# Antibody Fv replacements against a bacterial glutaredoxin

The target is a bacterial glutaredoxin.

Target sequence: MNHIEIYSTNQCPWCNRAKSLLQAKGLDYEEIDVSSDQARLVEMVERSGRRTVPQIFIDDIAIGGFNELSKLDLSEIKAKKSANDTHY

Starting Fv, with the heavy (H:) and light (L:) chains each numbered sequentially: VH: QVQLQQSGPEDVKPGASVKISCKASGYSFTKSNYAWNWVKQSPGKGLEWLAHILSAGITEYNPSLKSRATLTVDKSSSTVYLELRSLTSEDSSVYYCARREYTRGNSRMSYWGQGTTVTVSS VL: DIVMTQTPSSLPVSLGDQASISCRSSQSEYAPVLSMLLEWYLQKPGQSPKLLIYKVSNRYSGVPDRFSGSGSGTDFTLKISRVEAEDLGIYYCFQSFDTPFTFGAGTKLELK

Backbone model:
């Protein structure tokens, strides 16, 4: 099972688009709200090098925001969920 | 340990372009996130951050470059390139590449190339 | 742009002295994040910069414990408890929170 994280804020159209794309592909994700949590904002910047939302991670690999996610072949990510199929 | 090797010195005339490279070697395949950074040092002066390209492919440039620079990456050879166009004498400097690792709690720019001297003279 | 103001620009010392270098950020609104992305570098003559301290106070691998970093908010300090000849060179602070990322102007640590 791949682990998907998305850093977001309360009112973020691009975050909503990213979440909708993941949902349409049947992919579960952890949402990390940075609106009022500076520790999580720091964490996002330390992991991504960017201070804007959304920031998306798949198995700790920084994908970027919606534009980068929308160009990614997510079918290969699902293929990596088998117990014997690990790629980096 | 990552080692960064830069291309050799460049002597060019005003108005020319240069393309300098930075190749990473000696590293294991990593799952961490990172960025290639370029830093300029003019003779007798301090350090100026120029640009970076993130492992996700996103680029950001210092406005001081006036859109005269382009970063590219050849992932198969672990090499980043900096192209600088329309050079003037103000571009005469040492150019460093540096690689920043992005991890939880330990983001830092620990790996530096040896520098590439660019001299722009008539 | 975030301006990093270093003082002094030149710091003459005798070997064995304690040295202290200050760095101040122009941005107070980002203080918690800036504290997590504040670094110190040493550039010895003829060499590339080398990382000394990251996250304000964390010594990088191989950096002697005579180097210490501190600070919070907008004010940061690098201290050397007993200066050795290998410590001479130019020290830079650096922020990597907001682009363009910026270095301080440098502090030259040199013999009296």
């Amino acid at each position: 099972m791949n682990h998907i994280e998305i850093y977001s804020t309360n009112q973020c159209p691009w975050c909503n688009r990213a979440k909708s794309l993941l949902q349409a592909k049947g992919l579960d994700y952890e949402e990390i709200d940075v609106s009022s949590d500076q520790a999580r904002l720091v964490e996002m910047v330390e992991r991504s090098g960017r201070r804007t939302v959304p920031q998306i991670f798949i198995d700790d690999i920084a994908i970027g925001g919606f534009n980068e996610l929308s160009k990614l072949d997510l079918s290969e990510i699902k293929a990596k969920k088998s117990a014997n199929d690990t790629h980096y | 340990q990552v080692q960064l090797q830069q291309s050799g010195p460049e002597d060019v005339k005003p108005g020319a372009s240069v393309k300098i490279s930075c190749k990473a070697s000696g590293y294991s395949f990593t799952k961490s996130n990172y960025a290639w950074n370029w830093v300029k040092q003019s003779p007798g002066k301090g350090l100026e951050w120029l640009a970076h390209i993130l492992s996700a492919g996103i680029t950001e440039y210092n406005p001081s470059l006036k859109s005269r620079a382009t970063l590219t990456v050849d992932k198969s050879s672990s090499t980043v390139y900096l192209e600088l166009r329309s050079l003037t004498s103000e571009d005469s400097s040492v150019y460093y590449c540096a690689r920043r690792e992005y991890t939880r709690g330990n983001s830092r720019m620990s790996y530096w190339g040896q520098g590439t001297t660019v001299t722009v003279s008539s | 742009d975030i301006v990093m103001t270093q003082t002094p620009s030149s710091l003459p010392v005798s070997l064995g002295d304690q040295a202290s270098i200050s760095c101040r950020s122009s941005q107070s609104e980002y203080a918690p994040v800036l504290s997590m992305l504040l670094e110190w570098y040493l550039q010895k003559p003829g060499q590339s910069p080398k990382l000394l301290i990251y996250k304000v106070s964390n010594r990088y691998s191989g950096v002697p414990d005579r180097f210490s970093g501190s600070g919070s908010g907008t004010d940061f300090t690098l201290k050397i408890s007993r200066v050795e000849a290998e410590d001479l060179g130019i020290y830079y602070c650096f922020q990597s929170f907001d682009t363009p990322f910026t270095f301080g102007a440098g502090t030259k640590l040199e013999l009296k």

Every structure and outcome here is a computer prediction of the interface, and none is a laboratory measurement.

## The L:Phe37 mutant

Phenylalanine in place of L:Leu37 seems, by prediction, to help binding. The leucine rests against the target's Val45 (residues without a prefix belong to the target). The ring keeps that contact and also reaches Val42 and Glu46 on the same helix, probably covering this partly nonpolar surface more fully. This mutant becomes the running best.

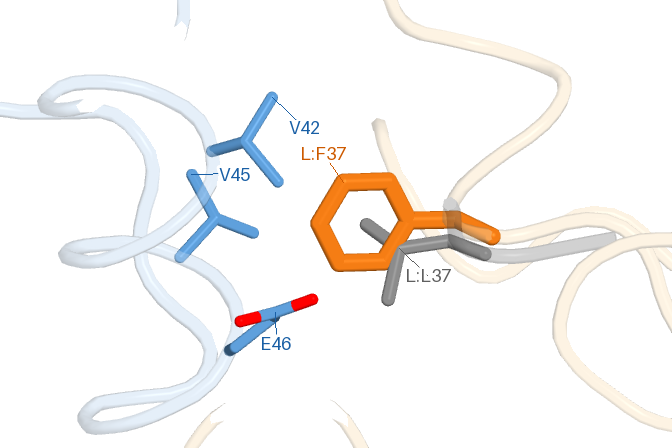
Phenylalanine in place of L:Leu37 beside Val42, Val45 and Glu46, with the old side chain gray, the new one orange and target residues blue. These views use one predicted model apiece and draw its polar contacts as dashes; only those that persist from model to model count as bonds in the text.

## The L:Leu97 mutant

Carrying leucine in place of L:Phe97, the binder is predicted to attach about as firmly as before. This CDR-L3 position stays against Arg51 but lets go of Val45, suggesting that its reach to the valine is dispensable. The running best keeps phenylalanine.

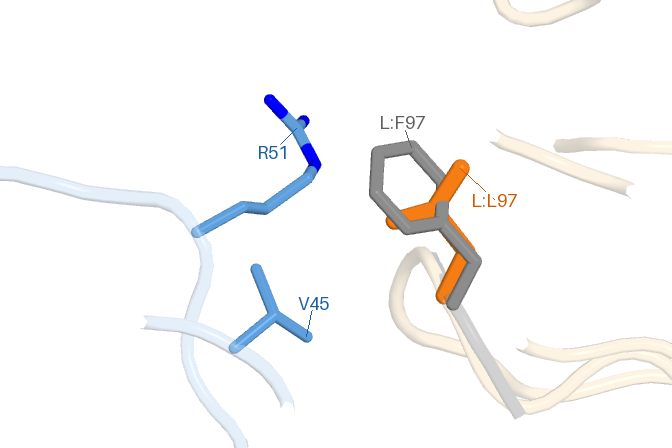
Leucine in place of L:Phe97, with Val45 and Arg51.

## The H:Asp60 mutant

With aspartate in place of H:Glu60, the design roughly matches the running best in predicted binding. Both acids form a salt bridge from CDR-H2 to Arg50, whose long, flexible side chain can presumably meet either. Glutamate stays.

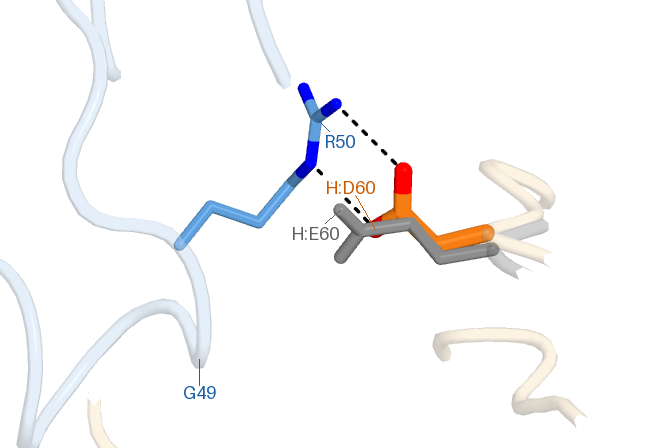
Aspartate in place of H:Glu60, with Gly49 and Arg50.

## The H:Pro54, H:Lys104 and L:Asn98 mutant

Proline in place of H:Leu54, lysine in place of H:Arg104 and asparagine in place of L:Asp98 greatly weaken predicted binding. In the running best, the leucine lies against Arg50, the arginine forms salt bridges with Glu5 and Glu43, and the aspartate pairs with Arg51. The mutant has no reliable modelled placement, so its contacts are unknown. Proline restricts the backbone, lysine offers fewer hydrogen bonds and asparagine lacks the charge, any of which could contribute. The set is dropped.

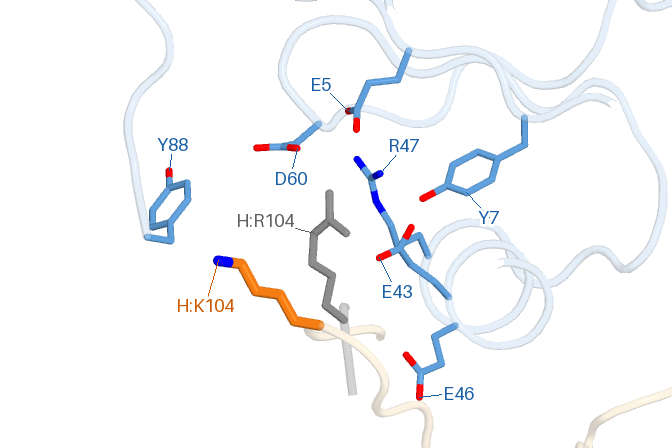
Lysine in place of H:Arg104, laid onto the earlier design's pose near Glu5, Glu43 and Arg47.

## The H:Leu33, H:Phe105 and L:Phe30 mutant

Leucine in place of H:Asn33, with phenylalanine in place of both H:Gly105 and L:Tyr30, seems to hurt predicted binding badly. The asparagine hydrogen-bonds to the backbone of Asp60 and Ala62, whereas leucine can only lean on Ser48 and Ala62. In CDR-H3, H:Phe105 and H:Thr103 lose backbone hydrogen bonds to Glu46. L:Phe30 stays against Arg51 without the tyrosine's hydrogen bond. A new salt bridge from H:Arg104 to Asp60 apparently cannot offset these losses, and nothing is kept.

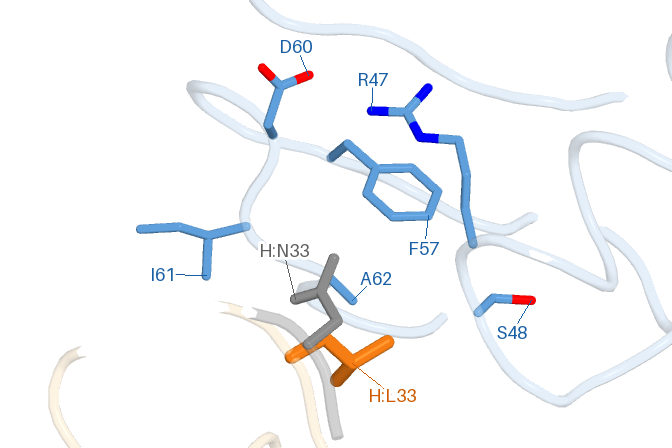
Leucine in place of H:Asn33, with Ser48, Asp60, Ile61 and Ala62.

## The H:Trp102, H:Phe104 and L:Glu30 mutant

Carrying tryptophan in place of H:Tyr102, phenylalanine in place of H:Arg104 and glutamate in place of L:Tyr30, the binder is expected to attach far less firmly. No dependable pose emerges. The set adds bulk where H:Tyr102 lies along Glu46 to Gly49, removes the charge facing Glu5 and Glu43, and takes the ring away from Arg51. These effects cannot be separated, and the running best stands.

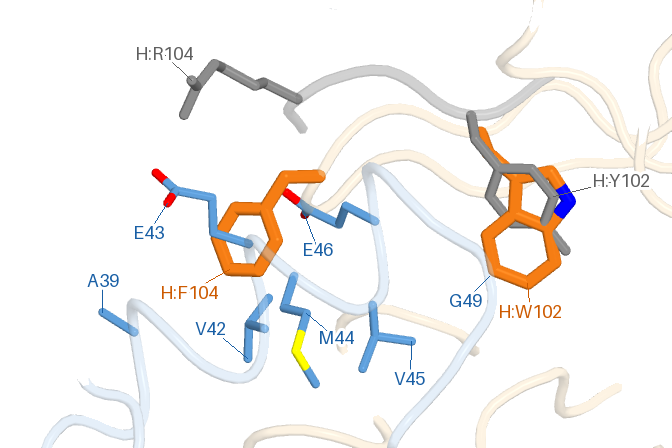
Phenylalanine in place of H:Arg104 and tryptophan in place of H:Tyr102, laid onto the earlier design's pose near Glu43, Glu46 and Gly49.

## The H:Thr33, L:Asn32 and L:Met33 mutant

With threonine in place of H:Asn33, asparagine in place of L:Pro32 and methionine in place of L:Val33, the design falls far below the running best in predicted binding. Threonine preserves the hydrogen bonds to Asp60 and Ala62 but loses Ile61. In CDR-L1, L:Asn32 only grazes Gln38, where proline sat against it, while methionine adds Leu41 to the valine's contacts with Gln38 and Val42.

Elsewhere, the hydrogen bonds from H:Thr103 to Glu46 and L:Tyr30 to Arg51 disappear, as does L:Phe97's contact with Val45. This may reflect a shift in how the loops sit. The set is discarded.

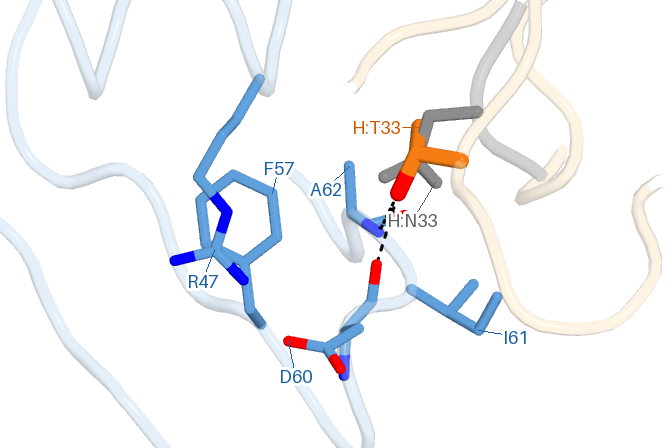
Threonine in place of H:Asn33, with Asp60, Ile61 and Ala62.

## The H:Ile36, H:Leu102 and L:Phe30 mutant

Isoleucine in place of H:Trp36, leucine in place of H:Tyr102 and phenylalanine in place of L:Tyr30 strengthen predicted binding. Neither residue at H:36 makes lasting contact with the target. H:Leu102 keeps Arg47 and Ser48 but gives up Glu46 and Gly49, and L:Phe30 lies on Arg51 without a hydrogen bond.

Meanwhile H:Ile58 moves from Arg50 to Ile63 and Gly64, H:Leu54 leaves Arg50, and H:Asn33 rests on Asp60 instead of Ala62. Smaller side chains may let the heavy chain settle differently, though the contacts do not clearly explain the gain. All three replacements enter the running best.

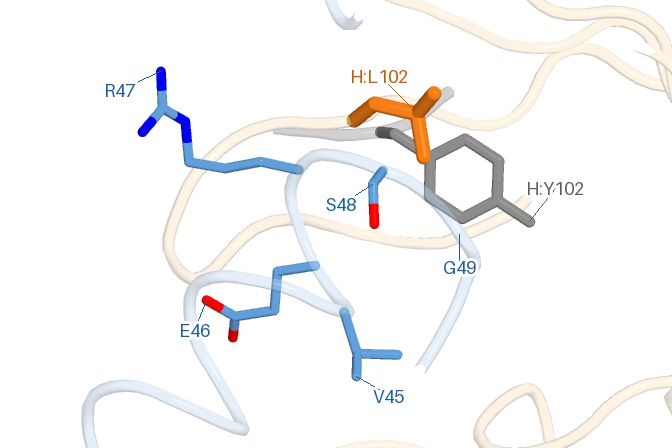
Leucine in place of H:Tyr102, with Glu46, Arg47, Ser48 and Gly49.

## The H:Asp32 mutant

Aspartate in place of H:Ser32 seems, by prediction, to matter little for binding. Both residues only brush Ile61, and the new charge finds no partner. Serine stays.

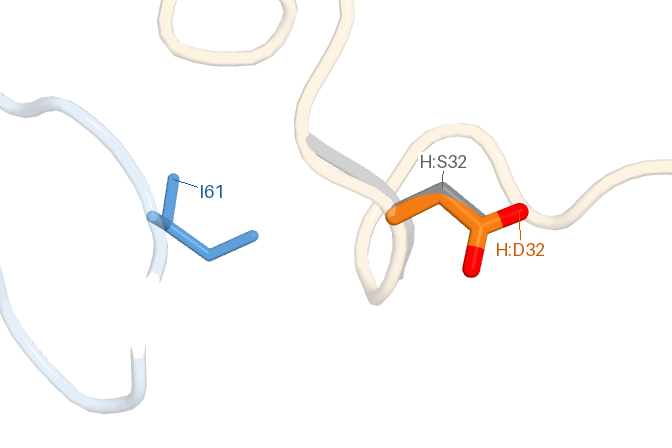
Aspartate in place of H:Ser32, with Ile61.

## The H:Val58, H:Asp60 and L:Leu99 mutant

Carrying valine in place of H:Ile58, aspartate in place of H:Glu60 and leucine in place of L:Thr99, the binder is predicted to attach more firmly. Valine keeps Ile63 and trades Gly64 for Glu68, aspartate maintains the Arg50 salt bridge, and L:Leu99 remains peripheral, skimming Gly49 and now Arg50.

The backbone of H:Thr59 gains a hydrogen bond to Arg50, H:His52 meets Gly49 and H:Leu54 meets Ser48, although H:Ala56 leaves Ile63 and H:Leu102 leaves Ser48. Shorter side chains may let CDR-H2 approach the target's loop more closely. Aspartate alone made little difference earlier, so the gain is credited to the set, which becomes the running best.

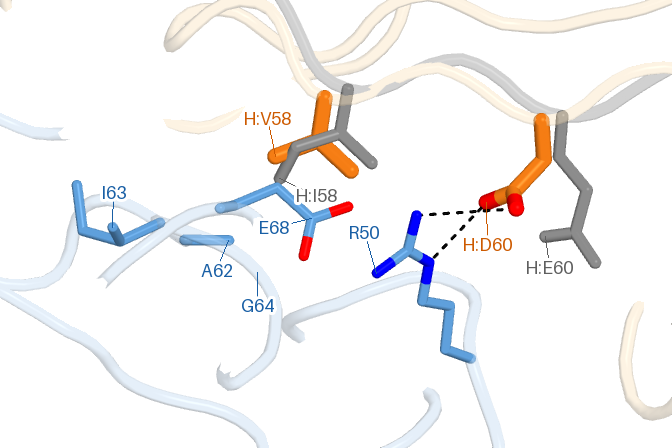
Valine in place of H:Ile58 and aspartate in place of H:Glu60, with Arg50, Ile63, Gly64 and Glu68.

## The L:Pro33 mutant

With proline in place of L:Val33, the design is about level with the running best in predicted binding. Contact with Gln38 and Val42 becomes faint, and H:His52 loses Gly49, so these contacts appear to contribute little. Valine is retained.

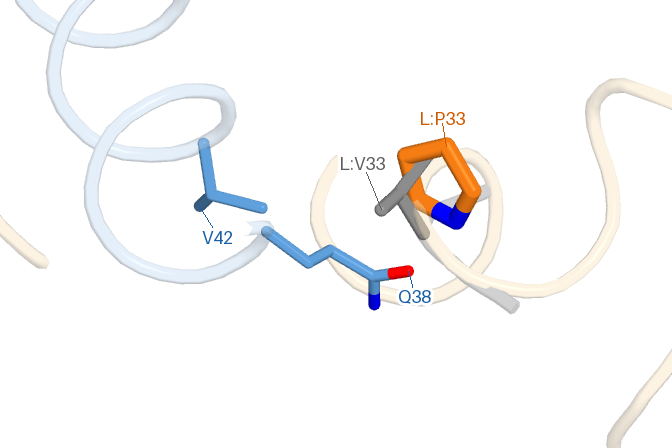
Proline in place of L:Val33, with Gln38 and Val42.

## The H:Thr32, H:Arg105 and L:His98 mutant

Threonine in place of H:Ser32, arginine in place of H:Gly105 and histidine in place of L:Asp98 leave predicted binding essentially unchanged. Threonine, like serine, hardly reaches Ile61. Arginine keeps the backbone hydrogen bond to Glu46, and histidine replaces the Arg51 salt bridge with a hydrogen bond.

H:Val58 shifts from Ile63 and Glu68 to Arg50, and H:Thr59 loses its hydrogen bond, while H:Ala56 regains Ile63 and H:Leu102 regains Ser48. Gains and losses may cancel, but neither the glycine nor the aspartate looks indispensable. The set is not adopted.

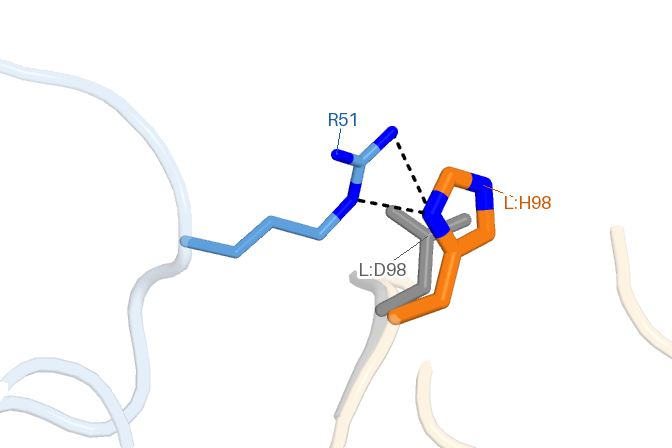
Histidine in place of L:Asp98, with Arg51.

## The H:Trp58, H:Glu104 and L:Val37 mutant

Tryptophan in place of H:Val58, glutamate in place of H:Arg104 and valine in place of L:Phe37 seem to hurt predicted binding severely. Tryptophan spreads over Arg50, Ala62, Ile63 and Gly64. However, glutamate forfeits the salt bridges to Glu5 and Glu43 and puts a negative charge beside Glu43, while valine retains only a trace of the ring's contact with the helix. Repulsion and lost packing plausibly outweigh the tryptophan's wider reach. The running best stands.

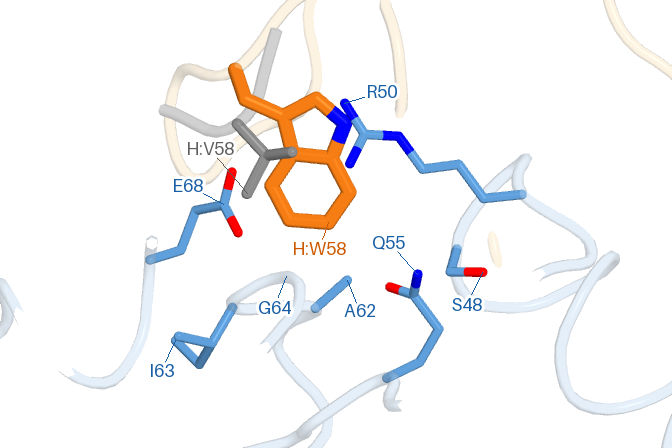
Tryptophan in place of H:Val58, with Arg50, Ala62, Ile63, Gly64 and Glu68.

## The H:Ile56, H:Ala104 and L:Arg30 mutant

Carrying isoleucine in place of H:Ala56, alanine in place of H:Arg104 and arginine in place of L:Phe30, the binder is expected to attach less firmly. Isoleucine firms up a faint contact with Ile63, although H:Val58 loses that residue. Alanine cannot bridge to Glu5 or Glu43, and L:Arg30 brings a like charge to Arg51, where the ring used to lie. Both electrostatic changes are plausible causes, as is lost packing on Ser48 and Val42. None is kept.

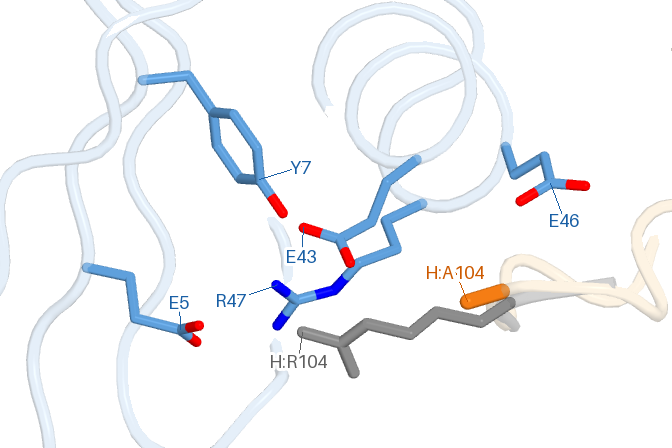
Alanine in place of H:Arg104, with Glu5, Glu43 and Arg47.

## The H:Val102, H:Tyr105 and L:Asp32 mutant

With valine in place of H:Leu102, tyrosine in place of H:Gly105 and aspartate in place of L:Pro32, the design trails the running best by a wide margin in predicted binding. Valine largely withdraws from Arg47, tyrosine keeps the backbone bond to Glu46, and aspartate gains a hydrogen bond to Gln38. H:Arg104 picks up Asp60, but H:Asn33 loses its packing there and its hydrogen bond to Ala62. A disturbed heavy-chain fit may explain the drop, and the set is left behind.

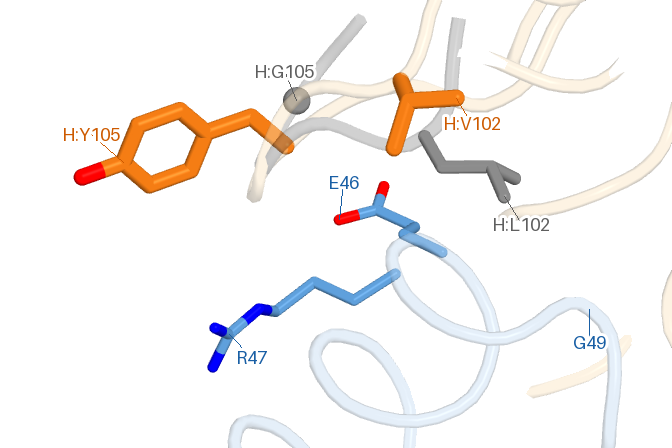
Valine in place of H:Leu102 and tyrosine in place of H:Gly105, with Glu46, Arg47 and Gly49.

## The L:Tyr30 mutant

Tyrosine in place of L:Phe30 leaves predicted binding much as it is. Either ring lies against Arg51, and restoring the hydrogen bond brings no clear benefit, perhaps because water serves the hydroxyl equally well. This suggests that phenylalanine did not drive the earlier gain or loss that accompanied it. It stays in the running best.

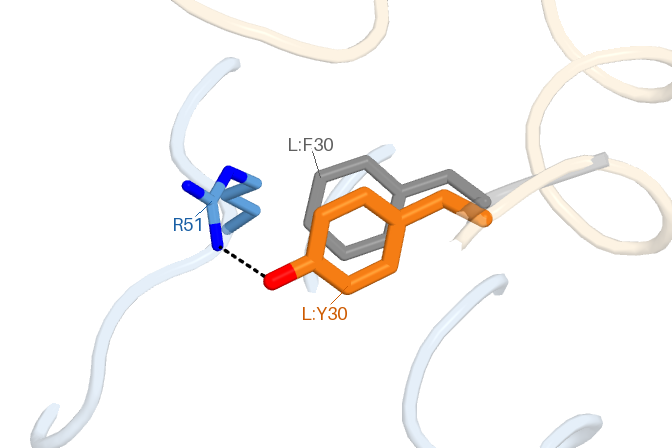
Tyrosine in place of L:Phe30, with Arg51.

## The H:Ser101, H:Gln104 and L:Tyr37 mutant

Serine in place of H:Glu101, glutamine in place of H:Arg104 and tyrosine in place of L:Phe37 seem, by prediction, to hurt binding greatly. The mutant cannot be placed on the target with confidence. The original glutamate only grazes Glu46, though it might help shape CDR-H3. Glutamine cannot form the arginine's salt bridges, and tyrosine adds a hydroxyl to the ring facing Val42 and Val45. The cause is unresolved, and the set is dropped.

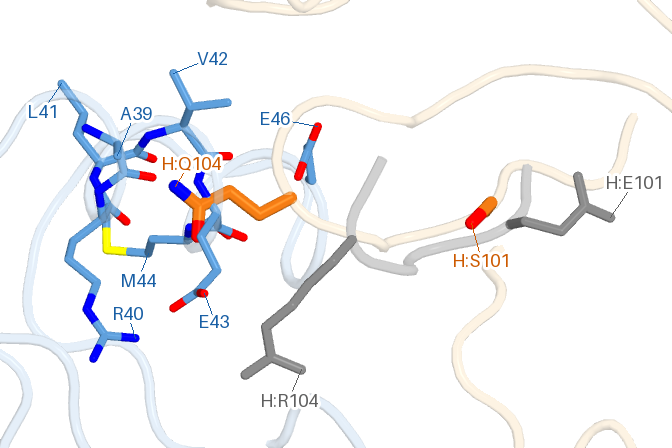
Glutamine in place of H:Arg104 and serine in place of H:Glu101, laid onto the earlier design's pose near Val42, Glu43 and Glu46.

## The H:Arg31 mutant

Carrying arginine in place of H:Lys31, the binder is predicted to attach with about equal firmness. Both residues are positively charged and only skim Ile61 from CDR-H1. Lysine stays.

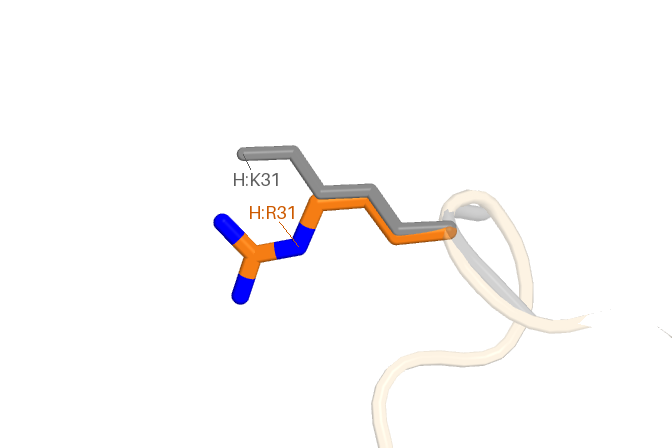
Arginine in place of H:Lys31, with no target residue close enough to be drawn.

## The resulting design

The overall best carries H:Ile36, H:Val58, H:Asp60, H:Leu102, L:Phe30, L:Phe37 and L:Leu99. Its interface is modelled with confidence, and its predicted binding is far better than that of the starting Fv.

Final sequence: VH: QVQLQQSGPEDVKPGASVKISCKASGYSFTKSNYAINWVKQSPGKGLEWLAHILSAGVTDYNPSLKSRATLTVDKSSSTVYLELRSLTSEDSSVYYCARRELTRGNSRMSYWGQGTTVTVSS VL: DIVMTQTPSSLPVSLGDQASISCRSSQSEFAPVLSMFLEWYLQKPGQSPKLLIYKVSNRYSGVPDRFSGSGSGTDFTLKISRVEAEDLGIYYCFQSFDLPFTFGAGTKLELK

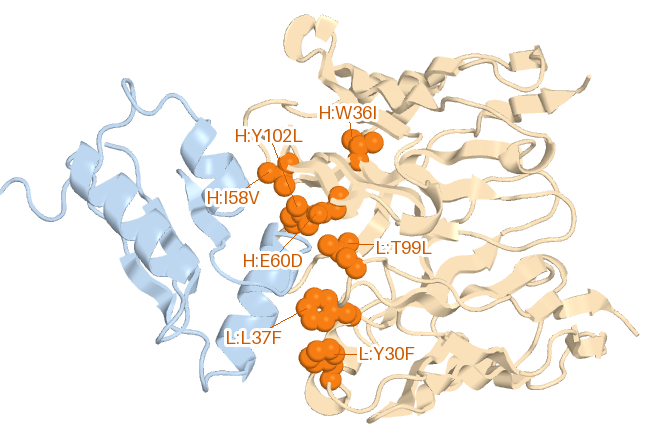
The final complex, with the target pale blue, the binder pale orange and side chains that differ from the start as orange spheres.

## What this target wants from a binder

The predictions favor phenylalanine at L:37, covering Val42, Val45 and Glu46. It is the only replacement to improve predicted binding on its own.

They also favor arginine at H:104, paired with Glu5 and Glu43 despite the nearby Arg47. Every mutant lacking it fares worse, even with lysine, although each also carries other replacements. The same caution applies to H:Asn33, which in the final design hydrogen-bonds to the backbone of Arg47, Asp60 and Ala62.

On the target's loop, Arg50 suits either acid at H:60, and Arg51 suits phenylalanine or tyrosine at L:30. The L:97 position accepts phenylalanine or leucine, and L:98 appears to accept histidine as well as aspartate. Moderate aliphatic side chains, H:Val58 and H:Leu102, belong to the improving sets, while H:31, H:32 and L:33 tolerate the single replacements tried.

The predictions argue against like charges beside Glu43 or Arg51, valine or tyrosine at L:37, aromatic rings at H:105 and replacing L:Pro32, though all these warnings come from combined replacements. An extra hydrogen bond or salt bridge is not enough to favor a mutant when established contacts are lost with it.